Mutating a nanobody against a bacterial DUF4440 protein

The target is a bacterial protein containing a DUF4440 domain, and the sequence used here may be only that domain. The site spans helices near its amino terminus, where leucines lie among charged residues, and a strand and loop near its other end.

Target sequence: MKANYLEESLFRELEERLLQPDVRKSAKDVMDLLADEFIEFGSSGRVFDKQQIINSLQNERIEPLTQRSITEFKTLVLATGVVLVTYRVVKYISDEQPVHSLRSSIWKLTNARWKMVFHQGTLLRES

Starting nanobody: EVQLVESGGRLVRTGGSLRLSCAASGRTSRIVLAGWFRQAPGKEREVVAAITWKSGAAWHADFVKGRFTISRDNAKNTVYLQMNSLKPEDTAVYYCAAVKNGLLSLSADYWGQGTQVTVSS

Folding the sequences together gives this model.
């Protein structure tokens, strides 16, 4: 089975898995999805490596009534085993206007496993 | 840990139908793709169909298109393979497989023990 069939659905499932509370709390599950060279440019302007993200997720507070939805999900095969993913996240916070951000990730196939090597979030001020 | 258990394989006549089930248990939130493989005697194990775990997007190999349909019931954590218009060359052990973050290939993360399907002439 080649990586490009079901491509959009597969990468959407992988991105959504990283949003699940049980996955985010599990250092092992997060380590399985992130490459060792992983870098994130957070929407706050901070830069995180793999260990920093794992630590941040383990200390994260999960707020009731906070919901996230993914829209405008697209994939682009950049090379064999390298996929660019782009999407919009709408974060619904109780009693506040929704927060929009644009996201990009690069996934690389390593030893028959897809690993995220890069993630960037960009907040949208007009949303 | 995820466990997969297949059921439903049996002897059927040419032209008949059969539905296979694959029940998943354990930490099924880890699964992103599931599917069916088959292995006929003396042949390599080959992928038959695949489905995304939550969204249900399905893919079928060309040699079964129009005859087999993969589906899922997420409430029951179960994946099905509906097999219609069966031919003797469909005789094989059918395996359920699932992956956390990789290809649905021979290196899949989880495998069932297999269920035998035999199609008589």
């Amino acid at each position: 089975m080649k990586a490009n069939y079901l491509e959009e659905s597969l990468f959407r499932e992988l991105e959504e898995r990283l949003l699940q509370p049980d996955v985010r709390k599990s250092a092992k599950d997060v380590m399985d999805l992130l490459a060792d060279e992983f870098i994130e440019f957070g929407s706050s302007g901070r830069v995180f490596d793999k260990q920093q993200i794992i630590n941040s997720l383990q200390n994260e507070r999960i707020e009731p009534l906070t919901q996230r939805s993914i829209t405008e999900f697209k994939t682009l095969v950049l090379a064999t085993g390298v996929v660019l993913v782009t999407y919009r996240v709408v974060k619904y916070i109780s009693d506040e206007q929704p927060v929009h951000s644009l996201r990009s990730s690069i996934w690389k196939l390593t030893n028959a496993r897809w690993k995220m090597v890069f993630h960037q979030g960009t907040l949208l001020r007009e949303s | 840990e995820v466990q997969l258990v297949e059921s439903g394989g049996r002897l059927v006549r040419t032209g008949g139908s059969l539905r296979l089930s694959c029940a998943a248990s354990g930490r099924t939130s880890r699964i992103v793709l599931a599917g069916w493989f088959r292995q006929a005697p003396g042949k390599e194990r080959e992928v038959v169909a695949a489905i995304t775990w939550k969204s249900g997007a399905a893919w079928h190999a060309d040699f079964v298109k129009g005859r087999f349909t993969i589906s899922r019931d997420n409430a029951k954590n179960t994946v099905y393979l509906q097999m219609n218009s069966l031919k003797p060359e469909d005789t094989a052990v059918y395996y359920c497989a699932a992956v956390k973050n990789g290809l649905l290939s021979l290196s899949a993360d989880y495998w069932g023990q297999g269920t035998q399907v035999t199609v008589s002439s």

Every structure and binding effect described here is predicted by computation, not measured. Residues are numbered sequentially along each chain, not by an antibody scheme.

The binder starts with all three binding loops engaged. CDR1 forms salt bridges with target Asp29, CDR2 hydrogen bonds to target Glu13, and CDR3 pairs its backbone with target Ala112 and Trp114. Each step mutates the incumbent, the best binder so far, and is judged against it.

Step 1 changes arginine 30 to methionine in CDR1, with glycine 102 to alanine and aspartate 109 to glutamate in CDR3. Predicted affinity falls sharply. In the incumbent, Arg30 pairs with target Asp29 and Asp109 with target Arg113, while Gly102 grazes target Trp114. The variant cannot be placed reliably, so a lost charge pair or crowding at position 102 is only a possible cause.

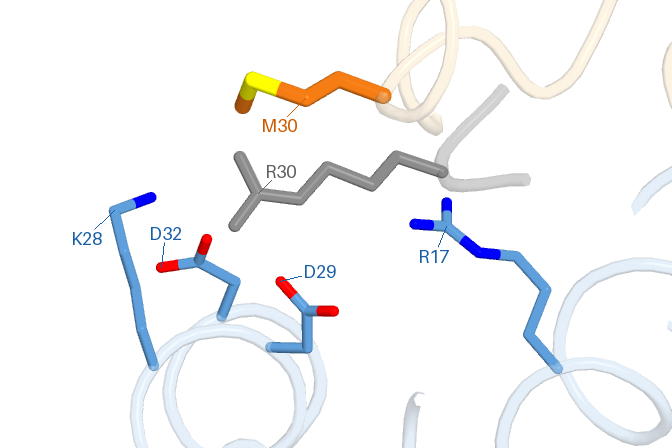
Binder arginine 30 to methionine, with the old side chain gray, the new one orange, and target Arg17, Lys28, Asp29 and Asp32 blue. Only one of the repeated predictions is pictured each time, with dashes for its possible hydrogen bonds; a bond that most other predictions lack is treated as absent in the text.

Step 2 changes serine 55 to tyrosine in CDR2, and the modelled interaction gets much stronger. Serine hydrogen bonds to target Glu13 through both backbone and side chain. Tyrosine keeps the backbone bond, lies against target Arg12, Glu13 and Glu16, and hydrogen bonds to Glu16. Long charged side chains have carbon-rich stems that a ring can cover, which probably explains the gain. This variant becomes the incumbent.

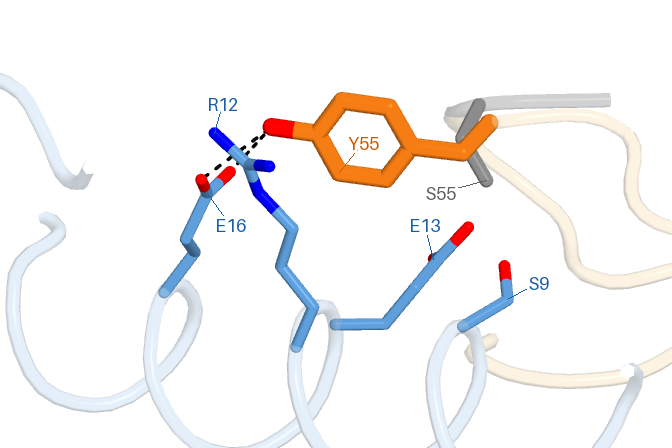
Binder serine 55 to tyrosine, beside target Ser9, Arg12, Glu13 and Glu16.

Step 3 combines threonine 52 to arginine in CDR2 with serine 107 to arginine and aspartate 109 to glycine in CDR3. It is expected to hurt badly, and no dependable complex emerges. Binder Thr52 fits against target Ser9 and Leu10, where arginine may be too long, and glycine cannot keep the salt bridge to target Arg113. Binder Ser107 has little contact to lose.

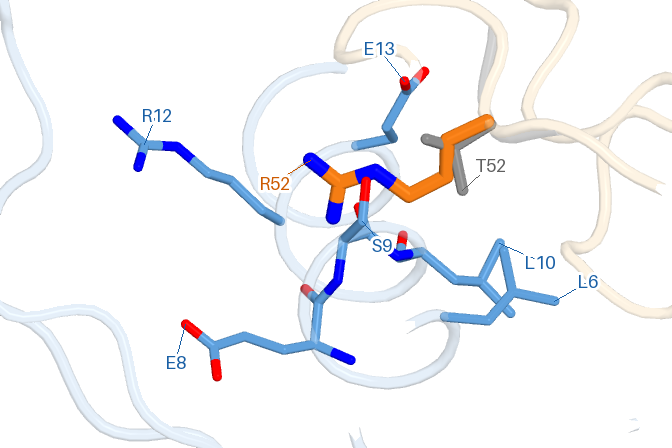
Binder threonine 52 to arginine, overlaid on the earlier design's pose near target Leu6, Ser9, Leu10 and Glu13.

Step 4 changes arginine 30 to serine, tyrosine 55 to serine and, in CDR3, leucine 103 to glutamine. Predicted affinity decreases. The binder gives up its tyrosine packing and the bridge from its Arg30 to target Asp29. Glutamine finds hydrogen bonds to the backbone of target Ala3 and Tyr5, but these apparently do not compensate.

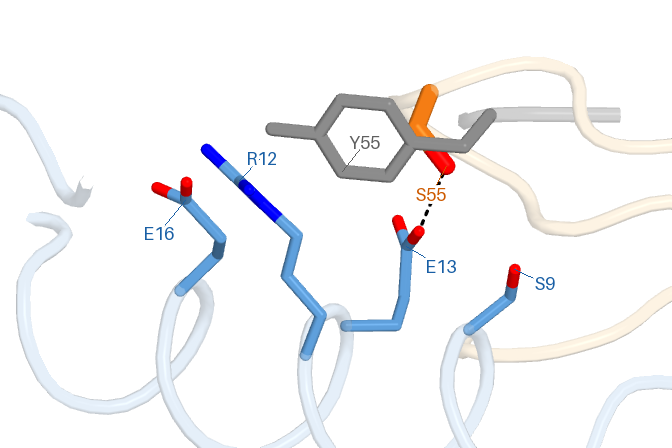
Binder tyrosine 55 to serine, with target Ser9, Arg12, Glu13 and Glu16.

Step 5, tryptophan 59 to valine in CDR2, is predicted to be neutral. Tryptophan touches target Met1 and Leu6, whereas valine reaches only Leu6, suggesting that a small hydrophobic group suffices. The incumbent keeps Trp59.

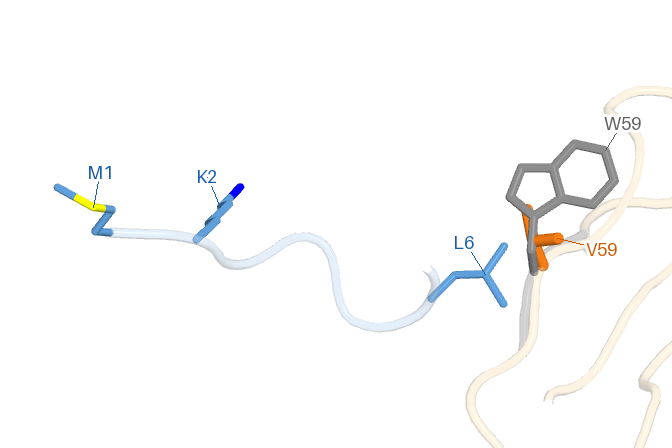
Binder tryptophan 59 to valine, near target Met1, Lys2 and Leu6.

Step 6 changes tyrosine 55 to alanine, its neighbour glycine 56 to lysine, and leucine 103 to phenylalanine. The modelled interaction gets far weaker, with no trustworthy structure to inspect. Alanine cannot replace the ring on the target helix, and the larger side chains might crowd target Glu13 and Leu109, but these effects cannot be separated.

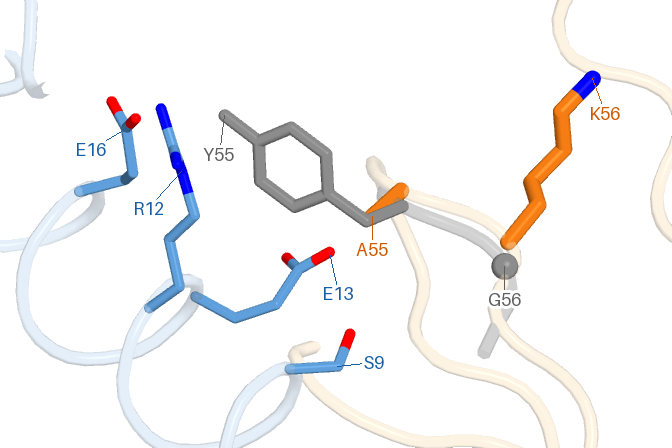
Binder tyrosine 55 to alanine and glycine 56 to lysine, with target Ser9, Arg12, Glu13 and Glu16.

Step 7 changes arginine 30 to serine, tyrosine 55 to serine and, in CDR2, alanine 58 to threonine. Predicted affinity falls. Threonine only brushes target Tyr5 and Leu6, while the serines forfeit the same salt bridge and ring packing as in step 4. That shared pair of mutations is the likely cause.

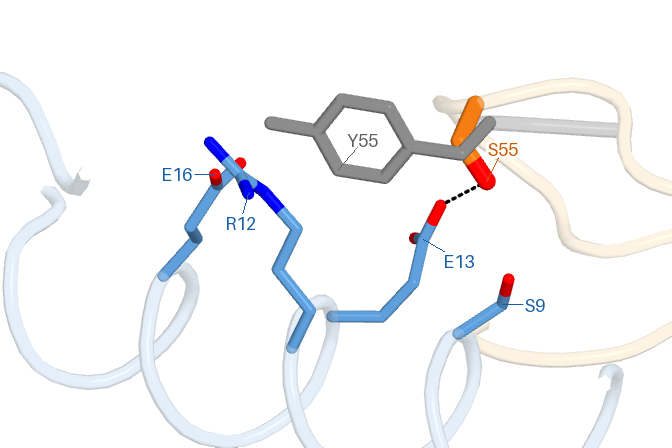
Binder tyrosine 55 to serine, facing target Ser9, Arg12, Glu13 and Glu16.

Step 8 changes leucine 33 to methionine in CDR1, with valine 99 to aspartate and leucine 103 to glutamine in CDR3. Predicted affinity increases. Binder Leu33 scarcely reaches target Leu6 and Leu10, but the longer, flexible methionine rests against both. Binder Gln103 touches target Ala112, without leucine's backbone bond there or its contact with target Leu109, and position 99 makes no lasting contact in either form. Elsewhere, binder Arg27 gains a salt bridge to target Asp29, and binder Ser29 a hydrogen bond to target Asp22. Better hydrophobic packing is a plausible contributor, though no mutation is isolated. All three are carried forward.

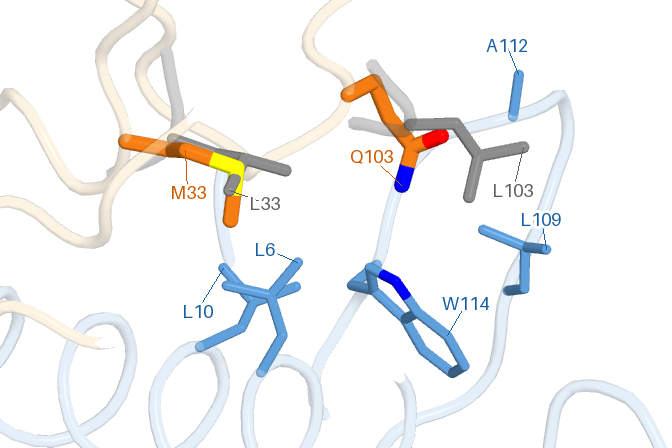
Binder leucine 103 to glutamine and leucine 33 to methionine, with target Leu6, Leu10, Leu109, Ala112 and Trp114.

Step 9, leucine 106 to lysine in CDR3, leaves predicted affinity about the same. Neither side chain has a persistent contact with the target, which probably explains why the charge is tolerated. The mutation is not kept.

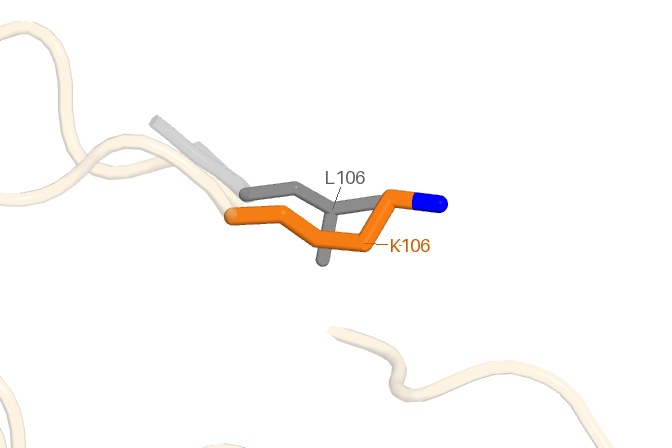
Binder leucine 106 to lysine, with no target residue close enough to draw.

Step 10 changes serine 29 to threonine in CDR1, tyrosine 55 to phenylalanine in CDR2 and asparagine 101 to histidine in CDR3. The set is predicted to be strongly deleterious. Threonine retains the hydrogen bond to target Asp22 but loses contact with Gln20. Phenylalanine packs like tyrosine but lacks the hydroxyl that bonds to target Glu16. Histidine exchanges a bond to the backbone of target Trp114 for one to target Asp32. Modest substitutions can thus remove specific contacts, though which loss matters most is unresolved.

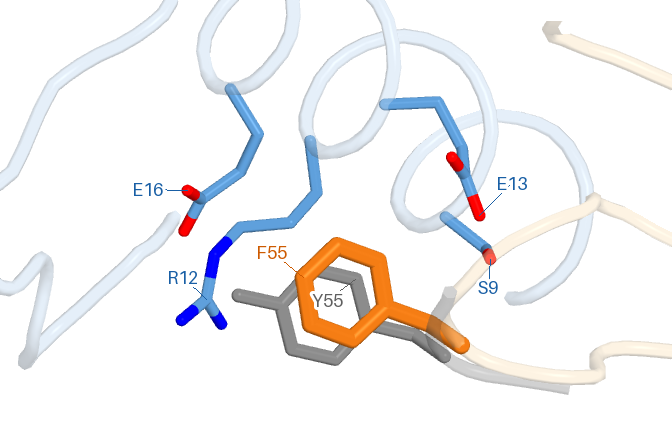
Binder tyrosine 55 to phenylalanine, beside target Ser9, Arg12, Glu13 and Glu16.

Step 11 changes arginine 27 to glycine in CDR1, and the modelled interaction is essentially unchanged. A salt bridge to target Asp29 disappears, perhaps at little cost because binder Arg30 can pair with the same carboxylate. The incumbent retains Arg27.

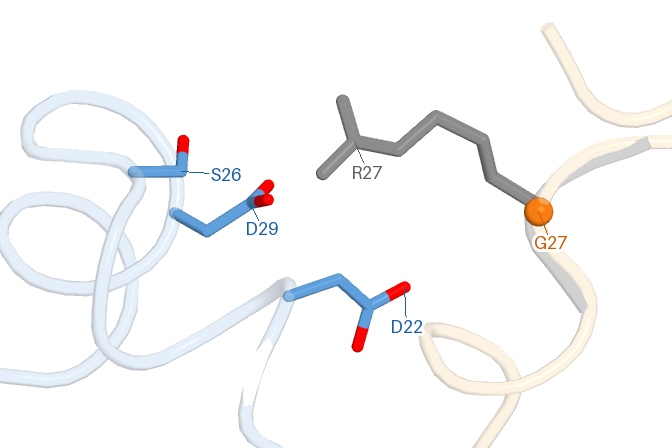
Binder arginine 27 to glycine, near target Asp22, Ser26 and Asp29.

Step 12, tryptophan 59 to leucine, is expected neither to help nor to hurt. Both residues lean on target Leu6. As with valine, the hydrophobic contact appears not to require an aromatic ring. The incumbent stands.

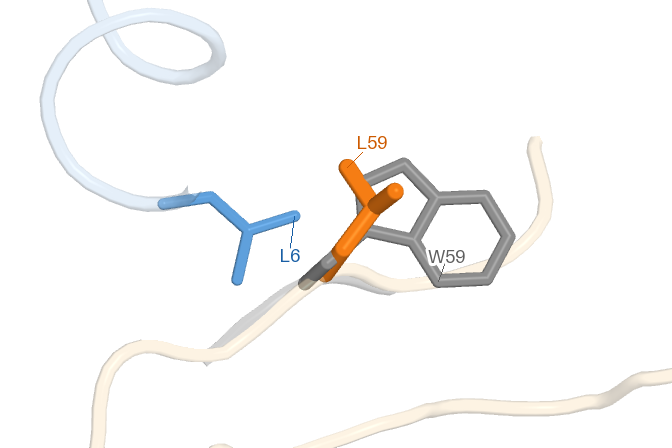
Binder tryptophan 59 to leucine, with target Leu6.

Step 13 changes methionine 33 to leucine, tyrosine 55 to serine and glutamine 103 to leucine. Predicted affinity falls steeply. Binder Leu103 settles against target Leu109, Ala112, Arg113 and Trp114, but the methionine and tyrosine packing on the helix is gone. The helix contacts seem to be worth more than those regained.

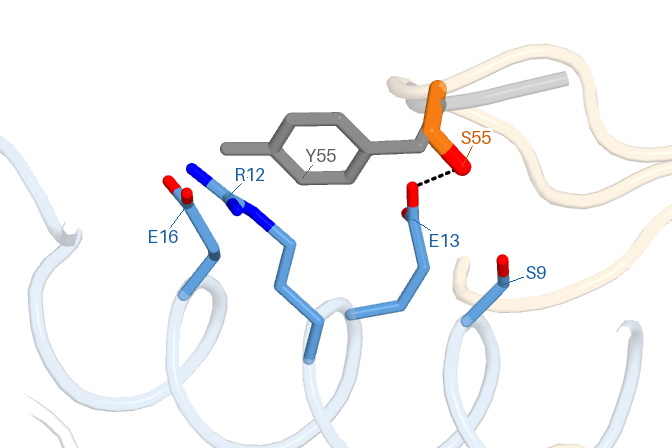
Binder tyrosine 55 to serine, alongside target Ser9, Arg12, Glu13 and Glu16.

Step 14 changes arginine 27 to tyrosine, serine 29 to arginine and glycine 102 to lysine. The modelled interaction becomes much weaker, and the binder's placement is uncertain. Binder Gly102 lies near target Leu10, so lysine may force bulk and charge into a hydrophobic area. Arginine could also disrupt the fit that binder Ser29 has with target Gln20 and Asp22.

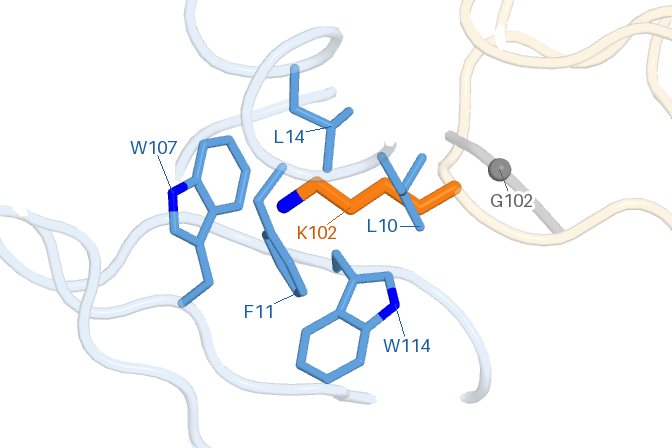
Binder glycine 102 to lysine, overlaid on the earlier design's pose near target Leu10, Phe11, Leu14, Trp107 and Trp114.

Step 15 changes lysine 54 to tyrosine, alanine 57 to serine and alanine 58 to threonine, all in CDR2. Predicted affinity rises. Tyrosine gives up lysine's salt bridge to target Glu16, but keeps the backbone bond to Glu13 and spreads across target Glu13, Glu16, Arg17 and Gln20. Serine trades packing against target Tyr5 and Leu6 for a hydrogen bond to target Ser9, while binder Thr52 switches its bond from that serine to target Glu13. Binder Thr58 only skims target Leu6. Broader coverage of the helix may account for the gain, but credit belongs to the group, which enters the incumbent.

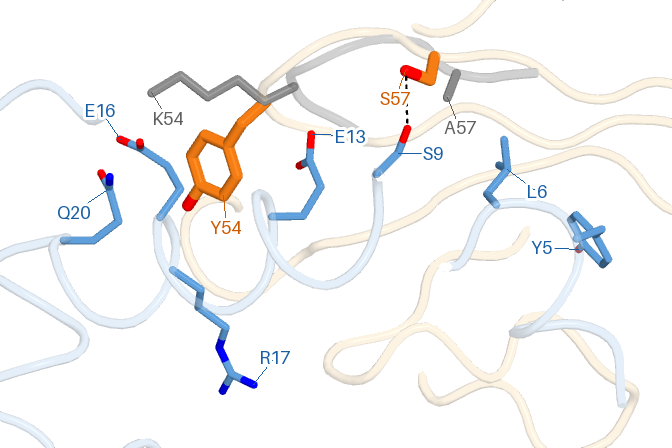
Binder lysine 54 to tyrosine and alanine 57 to serine, with target Tyr5, Leu6, Ser9, Glu13, Glu16, Arg17 and Gln20.

Step 16 changes threonine 52 to asparagine, and predicted affinity decreases greatly. Threonine both rests against and hydrogen bonds to target Glu13. No reliable complex shows what asparagine does. Together with the arginine in step 3, the result suggests a tight space suited to threonine's compact, branched shape.

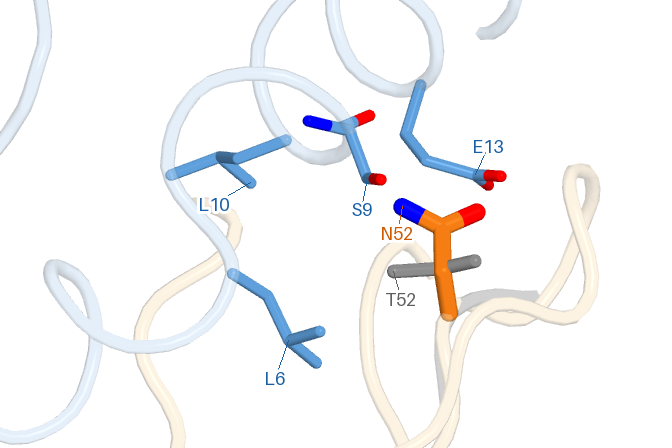
Binder threonine 52 to asparagine, overlaid on the earlier design's pose near target Leu6, Ser9, Leu10 and Glu13.

The best design overall comes from step 15. It differs from the start by Met33, Tyr54, Tyr55, Ser57, Thr58, Asp99 and Gln103. Its interface is modelled with confidence, and its predicted affinity is far higher than that of the starting nanobody.

Final nanobody: EVQLVESGGRLVRTGGSLRLSCAASGRTSRIVMAGWFRQAPGKEREVVAAITWYYGSTWHADFVKGRFTISRDNAKNTVYLQMNSLKPEDTAVYYCAADKNGQLSLSADYWGQGTQVTVSS

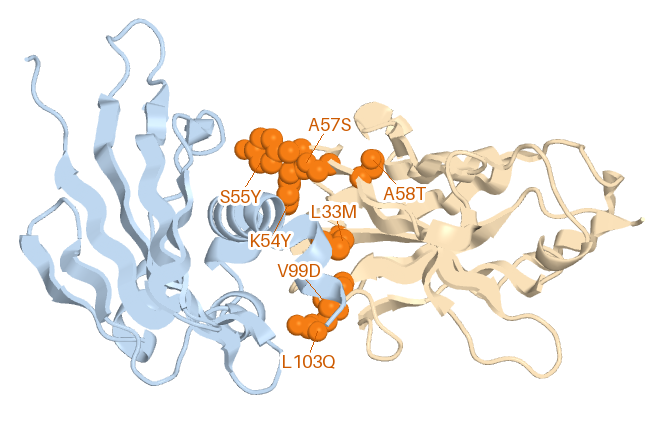
The whole final complex, with the target pale blue, the binder pale orange and side chains that differ from the start as orange spheres.

The predictions favor a binder that covers the target helix around Glu13. The clearest preferences are tyrosine at binder position 55, offering a ring and a hydroxyl to target Glu16, and compact threonine at 52. Support for binder Tyr54 along the helix, Ser57 at target Ser9 and Met33 at target Leu6 comes only from combined mutations. So does the case for keeping binder Arg30 opposite target Asp29, Ser29 opposite target Asp22 and Asn101 against the backbone of target Trp114. Binder position 59 accepts smaller hydrophobic residues, and positions 27 and 106 tolerate the substitutions tried. The predictions argue against shrinking binder Tyr55 or replacing Thr52 and, less certainly, against adding a side chain at Gly102 or altering Asp109.